Interviewer: The site on this DinB family protein, from an Anaerolineae bacterium, mixes charged side chains with aromatic and aliphatic ones. How does an 84-residue minibinder cover the greasy parts while accommodating the charges?

Target: MADDKKAQLKSKLTEARNQLKELFNALSEEQLTTPVITDGNEWTPINVVSHLAENERGMSIHIYKIRNGRETVPAGYDVNDWNAGVKDRMGAPSRAELLAMLDETRAKTLEGLESIEPHEWALTGRHPVEGIITIEQYFDVIISHDLDHTADIKKGLGMA

Starting binder: MALSDAFFSWDKPSSFFEGLRAAFRAAGRSDEELFAALERLRTPEGRRRLARGPPEALPDGLEDYVYLALDEILEGLAEWRAEQ

Modelled complex:
């Protein structure tokens, strides 16, 4: 029963990441630097994917803190302030560098997923956007975050 | 800019402090440099600088780690010092 949940989440995580990577790898150099609107930010696809990779690592840190009884972020934490700094923290990585980062961060997420014990699924933490959610919901948000920003890039670039 | 495998593992490091210390050592940086960097980051101003861009005191790619885990890092430092 717990193995079915892990298998379902692993499948969704893999599919969502594959869709993002297929899109990102297919963009022209001109498209990679064309601004799109993402969560109220005017980011290029380079910035969007930089944000996705950095955020995924952050969510793994959240899950690690939850399982150890630690607070993730304080009440009143301003994620918009953090997101405004993404360009300065990530710089201008190449397509190849970002694809490698996406693989690395997803691999860590999958390791974390496999390590979850039955009693941990319902443990909660403060997600900076979603509020108080469970570890299971953290994985759901990681999946939807990939899908939502894949859609944002497509919409901003006028793609089907 | 690849993320360091020593940076985070579900089984290791044993604490966020030890992970940061290992990263400083791998970058050729001393414990004294680490302690000085942490002292600057205790303040709200130091924390806000992490969000907007790295202070020059950290090895590359650790801003989010330190930003999210600063309290745990400082607790780990205190525990480590008590055992020296």
């Amino acid at each position: 029963m717990a193995d079915d949940k892990k298998a379902q989440l692993k499948s969704k995580l893999t599919e969502a990441r594959n869709q993002l990577k297929e899109l990102f790898n297919a963009l022209s150099e001109e498209q990679l630097t064309t601004p799109v609107i993402t969560d109220g930010n005017e980011w290029t696809p380079i910035n969007v994917v930089s944000h996705l990779a950095e955020n995924e690592r952050g969510m793994s840190i959240h899950i690690y803190k939850i399982r150890n009884g630690r607070e993730t972020v304080p009440a009143g934490y301003d994620v918009n302030d953090w997101n405004a700094g993404v360009k300065d923290r990530m710089g201008a990585p190449s397509r190849a560098e970002l694809l490698a980062m996406l693989d690395e961060t997803r691999a860590k997420t999958l390791e974390g997923l496999e390590s979850i014990e039955p009693h941990e699924w319902a443990l909660t933490g403060r997600h900076p956007v979603e509020g108080i959610i469970t570890i299971e919901q953290y994985f759901d948000v990681i999946i939807s975050h990939d899908l939502d920003h894949t859609a944002d890039i497509k919409k901003g670039l006028g793609m089907a | 800019m690849a993320l360091s495998d020593a940076f985070f593992s579900w089984d290791k490091p044993s604490s966020f402090f030890e992970g940061l210390r290992a990263a400083f050592r791998a970058a050729g940086r001393s414990d004294e440099e680490l302690f000085a960097a942490l002292e600057r980051l205790r303040t709200p101003e130091g924390r806000r600088r992490l969000a907007r861009g790295p202070p020059e005191a950290l090895p590359d790619g650790l801003e989010d780690y330190v930003y999210l885990a600063l309290d745990e890092i400082l607790e780990g430092l205190a525990e480590w010092r008590a055992e020296q």

Designer: It starts with aromatics from its N-terminal loop and residues along helix 4 against a mostly helical surface. All structures and binding effects here are computed, not measured. Each mutant is compared with the incumbent, the best design so far.

Interviewer: The binder's Ala69, in helix 4, grazes the target's Lys65. Is A69D predicted to be deleterious to binding?

Designer: No, it is predicted to be neutral, and the incumbent stays. Asp69 forms salt bridges with the target's Arg57 and Lys108, but the binder sits differently, so these may simply compensate for what the shift costs.

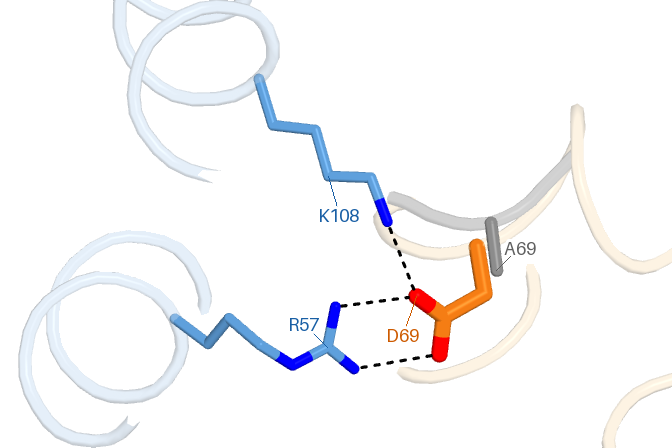
A69D near target Arg57 and Lys108, with the old binder laid onto the new pose, the old side chain gray, the new orange and target residues blue. In every panel, a dashed line is a polar contact in that particular model; the description keeps to bonds found in a majority of the models.

Interviewer: Glu72, also in the binder's helix 4, forms salt bridges with the target's Lys65 and Arg70. Does E72P leave binding unchanged?

Designer: No, predicted binding goes down, and no reliable pose emerges. Proline removes the charge and lacks the backbone NH that a helix uses, so either could be responsible.

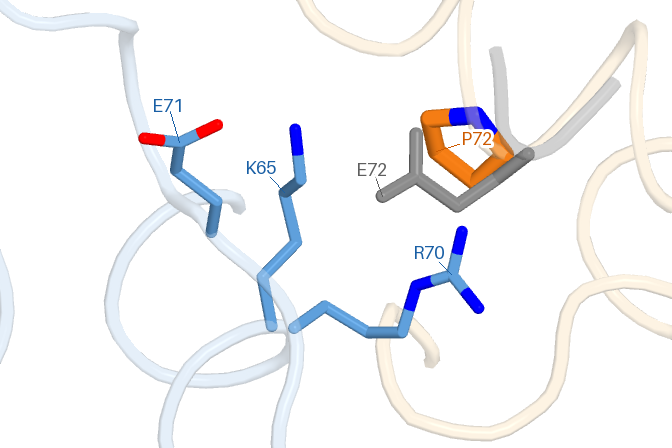
E72P laid onto the earlier pose, near target Lys65, Arg70 and Glu71.

Interviewer: That glutamate also rests against the target's Arg70. Tell me whether the E72Y mutant is expected to bind better or worse than the incumbent.

Designer: Worse in the prediction, again with an uncertain placement. Tyrosine fits a helix more readily than proline, so the shared loss of negative charge is the likelier explanation. Glu72 stays.

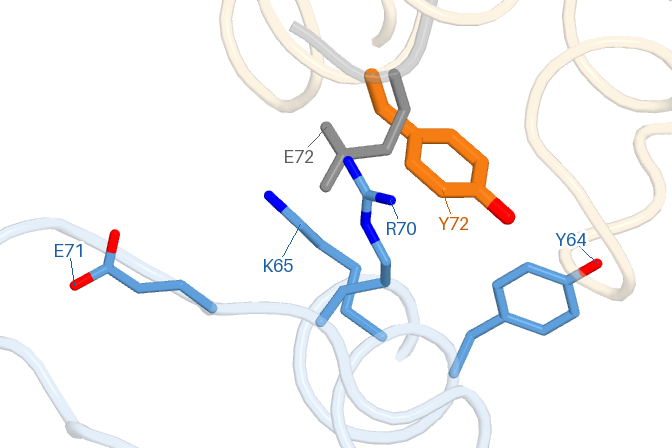
E72Y laid onto the earlier pose, near target Tyr64, Lys65 and Arg70.

Interviewer: In helix 3, the binder's Ala51 touches the target's Trp82, and its backbone hydrogen-bonds to Arg89. Is A51Y deleterious?

Designer: Yes, it is predicted to be, and it is dropped. The mutant has no convincing pose. Presumably a ring cannot fit where a methyl group lets the backbone approach so closely.

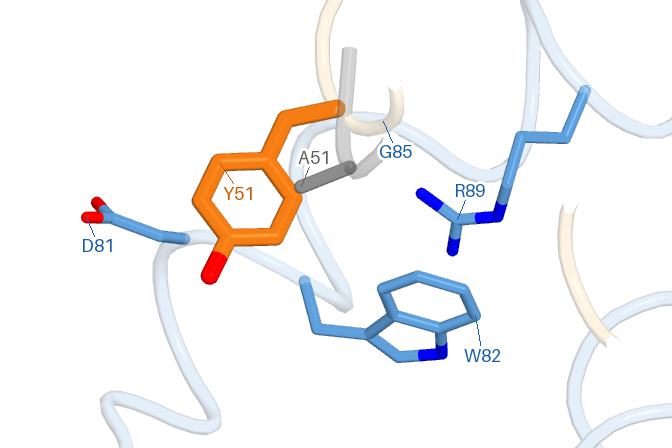
A51Y with target Asp81, Trp82, Gly85 and Arg89.

Interviewer: The binder's Leu68, in helix 4, lies against the target's Gly58 and Ile61, with a backbone hydrogen bond to Lys65. Does L68F leave binding unchanged?

Designer: No, predicted binding goes up sharply, and this becomes the incumbent. Phe68 keeps Ile61 and the hydrogen bond, trading Gly58 for the target's Pro74, Tyr77 and Trp82. The broader ring probably fills a hydrophobic hollow that leucine only partly occupies. Elsewhere, the binder's Phe8 now meets target Ile61, and its Glu63 meets target Arg89.

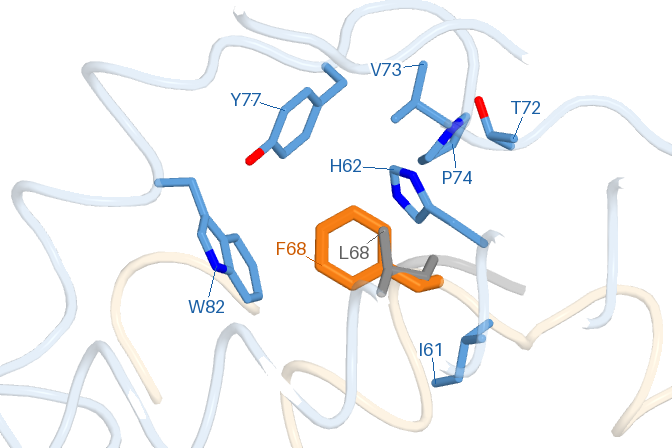
L68F among target Ile61, Pro74, Tyr77 and Trp82.

Interviewer: Take that Glu63, in helix 4, resting on the target's Arg89. With E63D, is the binder predicted to hold the target better or worse than the incumbent does?

Designer: Far worse, as modelled, so it is rejected. Asp63 loses Arg89 and only brushes the target's Trp82. A carboxylate held nearer the backbone may be awkward here, and aspartate is less favorable in helices.

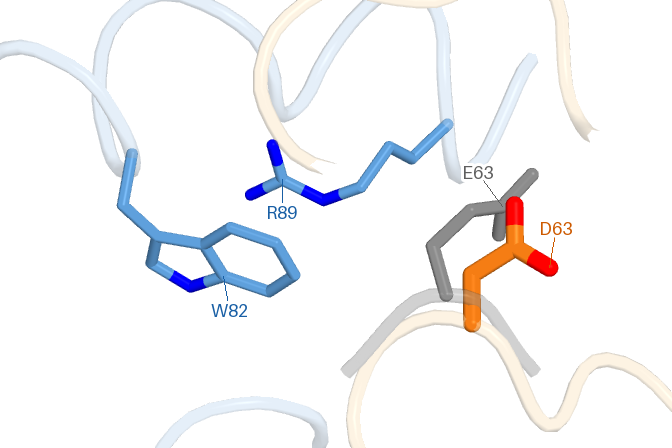
E63D with target Trp82 and Arg89.

Interviewer: In helix 1, the binder's Phe16 leans on the target's Tyr64. Is F16R deleterious?

Designer: Yes, the predicted loss is large, and Phe16 stays. Arg16 makes no lasting contact with the target, and the pose changes. Swapping a hydrophobic ring for a charge likely removes a support for the original arrangement.

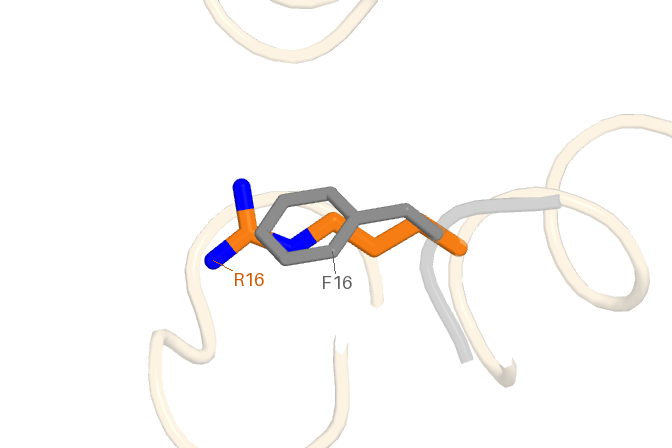
F16R, with the old binder laid onto the new pose and no target residue near enough to draw.

Interviewer: Back to the binder's Glu63, against the target's Arg89. Does E63A leave binding unchanged?

Designer: No, computed binding goes up, and the new incumbent carries both L68F and E63A. Ala63 still touches Arg89, so that contact needs neither length nor charge. The contacts alone don't explain the gain, but alanine favors helices and has no carboxylate to accommodate, which could also explain its advantage over aspartate.

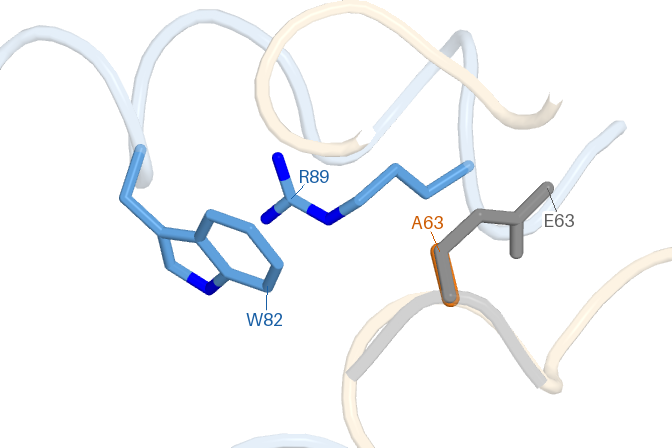
E63A with target Trp82 and Arg89.

Interviewer: Next door, the binder's Asp64 forms a salt bridge with the target's Arg57 and touches Trp82 and the like-charged Glu54. Tell me whether D64A fares better or worse than the incumbent.

Designer: Worse, by the prediction, and it is set aside. Ala64 still touches Glu54 and Trp82, but the salt bridge is gone. The binder's Gly61 also loses its backbone hydrogen bond to Arg57, while binder Leu3 gains one. The bridge seems to outweigh any repulsion from Glu54.

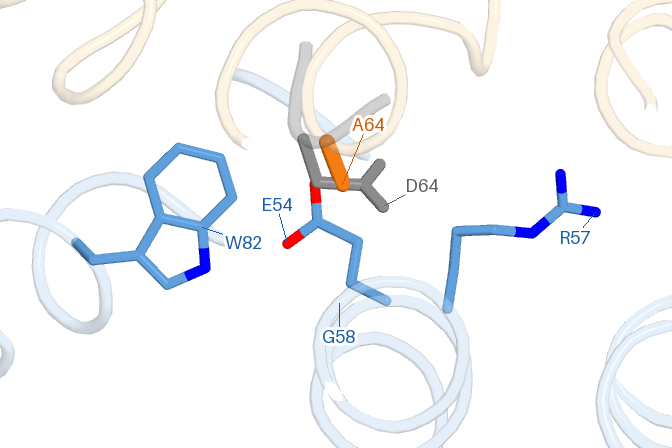
D64A with target Glu54, Arg57 and Trp82.

Interviewer: The binder's Ala2, in the N-terminal loop, barely reaches the target's Glu97. Is A2R deleterious?

Designer: No, it is predicted to be neutral, so the incumbent stands. Arg2 only skims the target's Glu104, although binder Met1 picks up target Met90. An opposite charge probably adds little without a settled pairing.

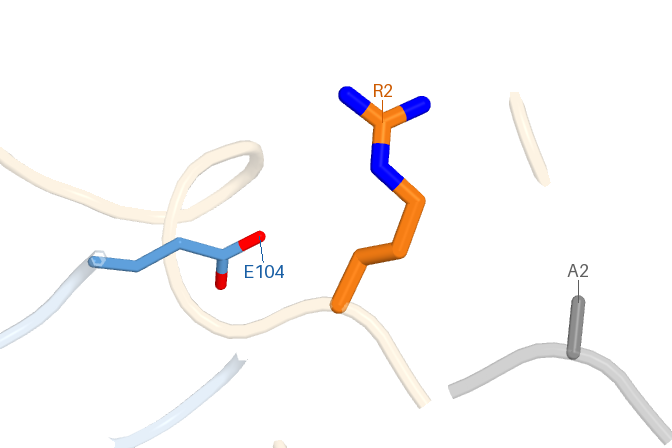
A2R near target Glu104, with the old binder laid onto the new pose.

Interviewer: Arg47, in the binder's helix 3, lies against the target's Pro74. Does R47N leave binding unchanged?

Designer: Yes, about unchanged in the model, and it is not adopted. Asn47 hardly touches Pro74, and binder Phe7 loses its contact with target Arg57. Neither contact appears critical.

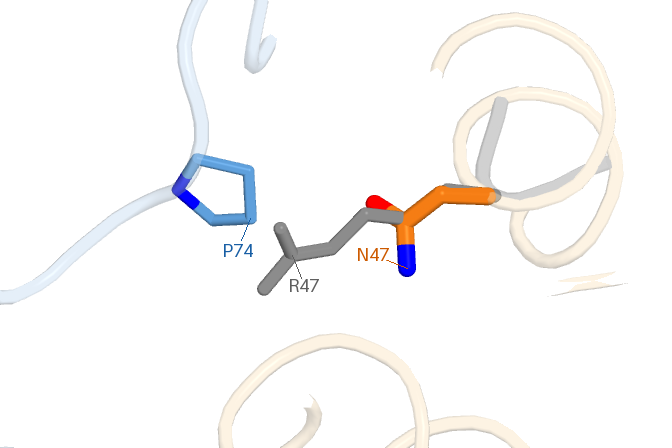
R47N beside target Pro74.

Interviewer: Consider the binder's Asp64 again, paired with the target's Arg57. Is the D64E mutant modelled as a better or worse binder than the incumbent?

Designer: It is expected to be far worse, so aspartate stays. Glu64 still touches the target's Glu54 and Trp82 but, like alanine, makes no salt bridge. The extra methylene likely misplaces the carboxylate, leaving an unpaired charge in a tight spot.

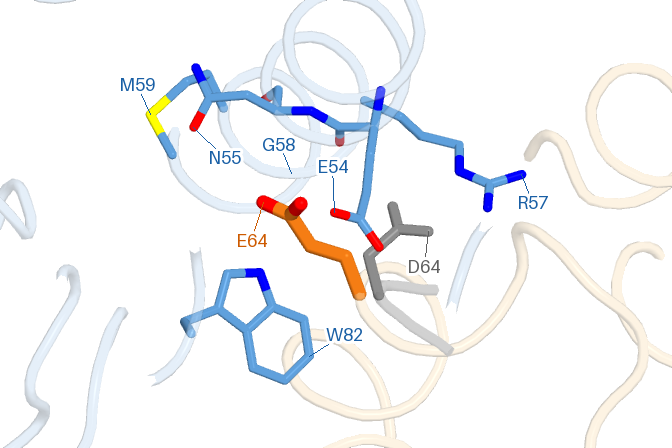
D64E with target Glu54, Arg57 and Trp82.

Interviewer: Is F16M deleterious, given that the binder's Phe16 rests on the target's Tyr64?

Designer: Yes, predicted binding falls, and the incumbent holds. Met16 touches both Tyr64 and Ile61 on the target, and binder Pro13 gains a backbone hydrogen bond to Tyr64. Added contacts need not mean improvement. Taken with the arginine result, this suggests that hydrophobicity helps and a rigid ring suits best.

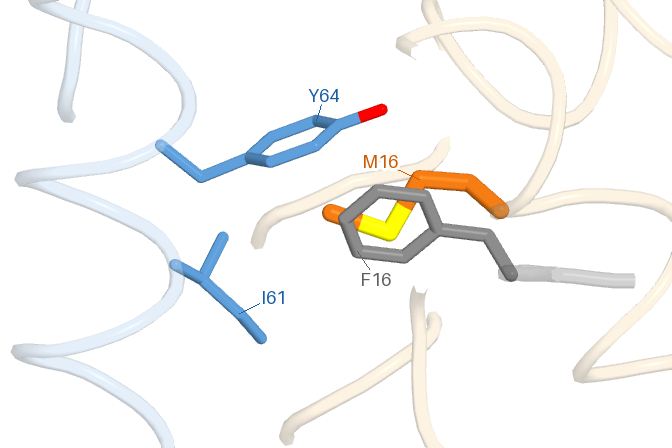
F16M with target Ile61 and Tyr64.

Interviewer: The binder's Ala69 now sits against the target's Ile61. Does A69K leave binding unchanged?

Designer: No, predicted binding drops steeply, with no dependable pose, and Ala69 stays. Lysine may crowd Ile61 and bring positive charge to an already basic area. Aspartate was tolerated, though in an earlier design and another pose.

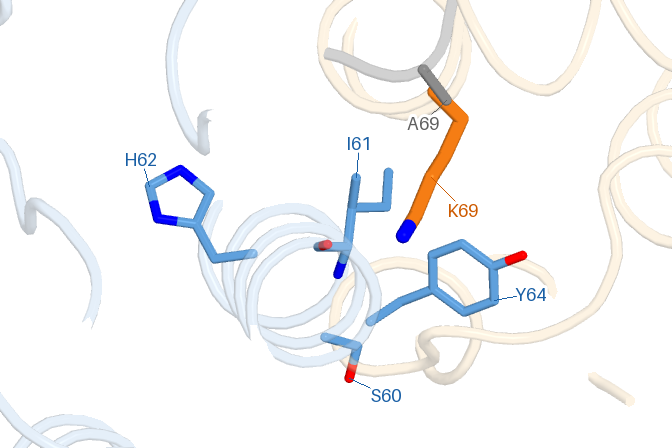
A69K laid onto the earlier pose, near target Ser60, Ile61 and Tyr64.

Interviewer: The binder's Val66, in helix 4, has no persistent contact with the target. Tell me whether V66P comes out better or worse than the incumbent.

Designer: Far worse in the prediction, and no trustworthy pose remains. Proline probably distorts the helix that presents Asp64, Tyr67 and Phe68 to the target. The replacement is discarded.

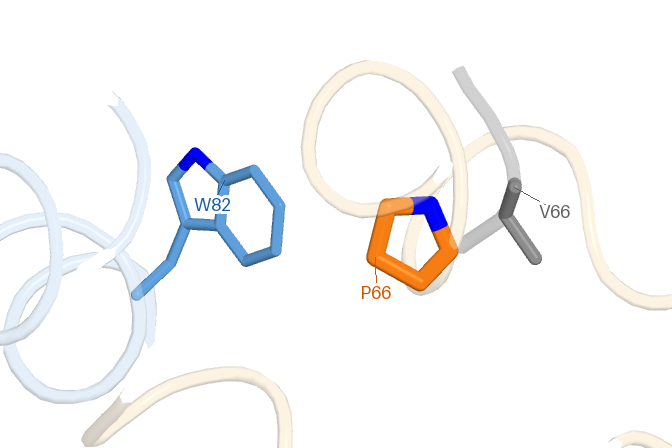
V66P with target Trp82.

Interviewer: Which design comes out best overall?

Designer: The one with L68F and E63A. It is predicted to bind far better than the start, with a confidently modelled interface.

Final binder: MALSDAFFSWDKPSSFFEGLRAAFRAAGRSDEELFAALERLRTPEGRRRLARGPPEALPDGLADYVYFALDEILEGLAEWRAEQ

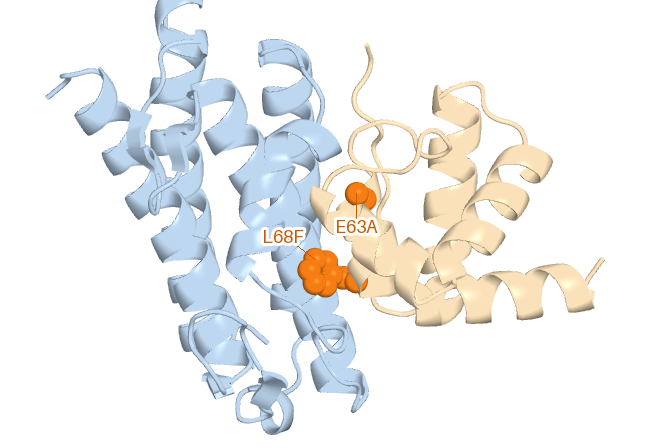
The final complex, with the target pale blue, the binder pale orange and the side chains changed by L68F and E63A as orange spheres.

Interviewer: So what does this target want from a binder?

Designer: The predictions favor phenylalanine at binder position 68, among the target's Ile61, Pro74, Tyr77 and Trp82, and another at 16, against its Tyr64. The binder's Phe8, Trp10 and Tyr67 extend that aromatic coverage, though none is tested by replacement. Well-placed acids are favored too: aspartate specifically at 64 for the target's Arg57, and glutamate at 72 for its Lys65 and Arg70.

Alanine suits binder positions 51, 63 and 69, while 2 and 47 look tolerant. The changes to avoid are bulk at 51, aspartate at 63, positive charge at 16 or 69, and proline in helix 4, even at a position with no steady contact of its own.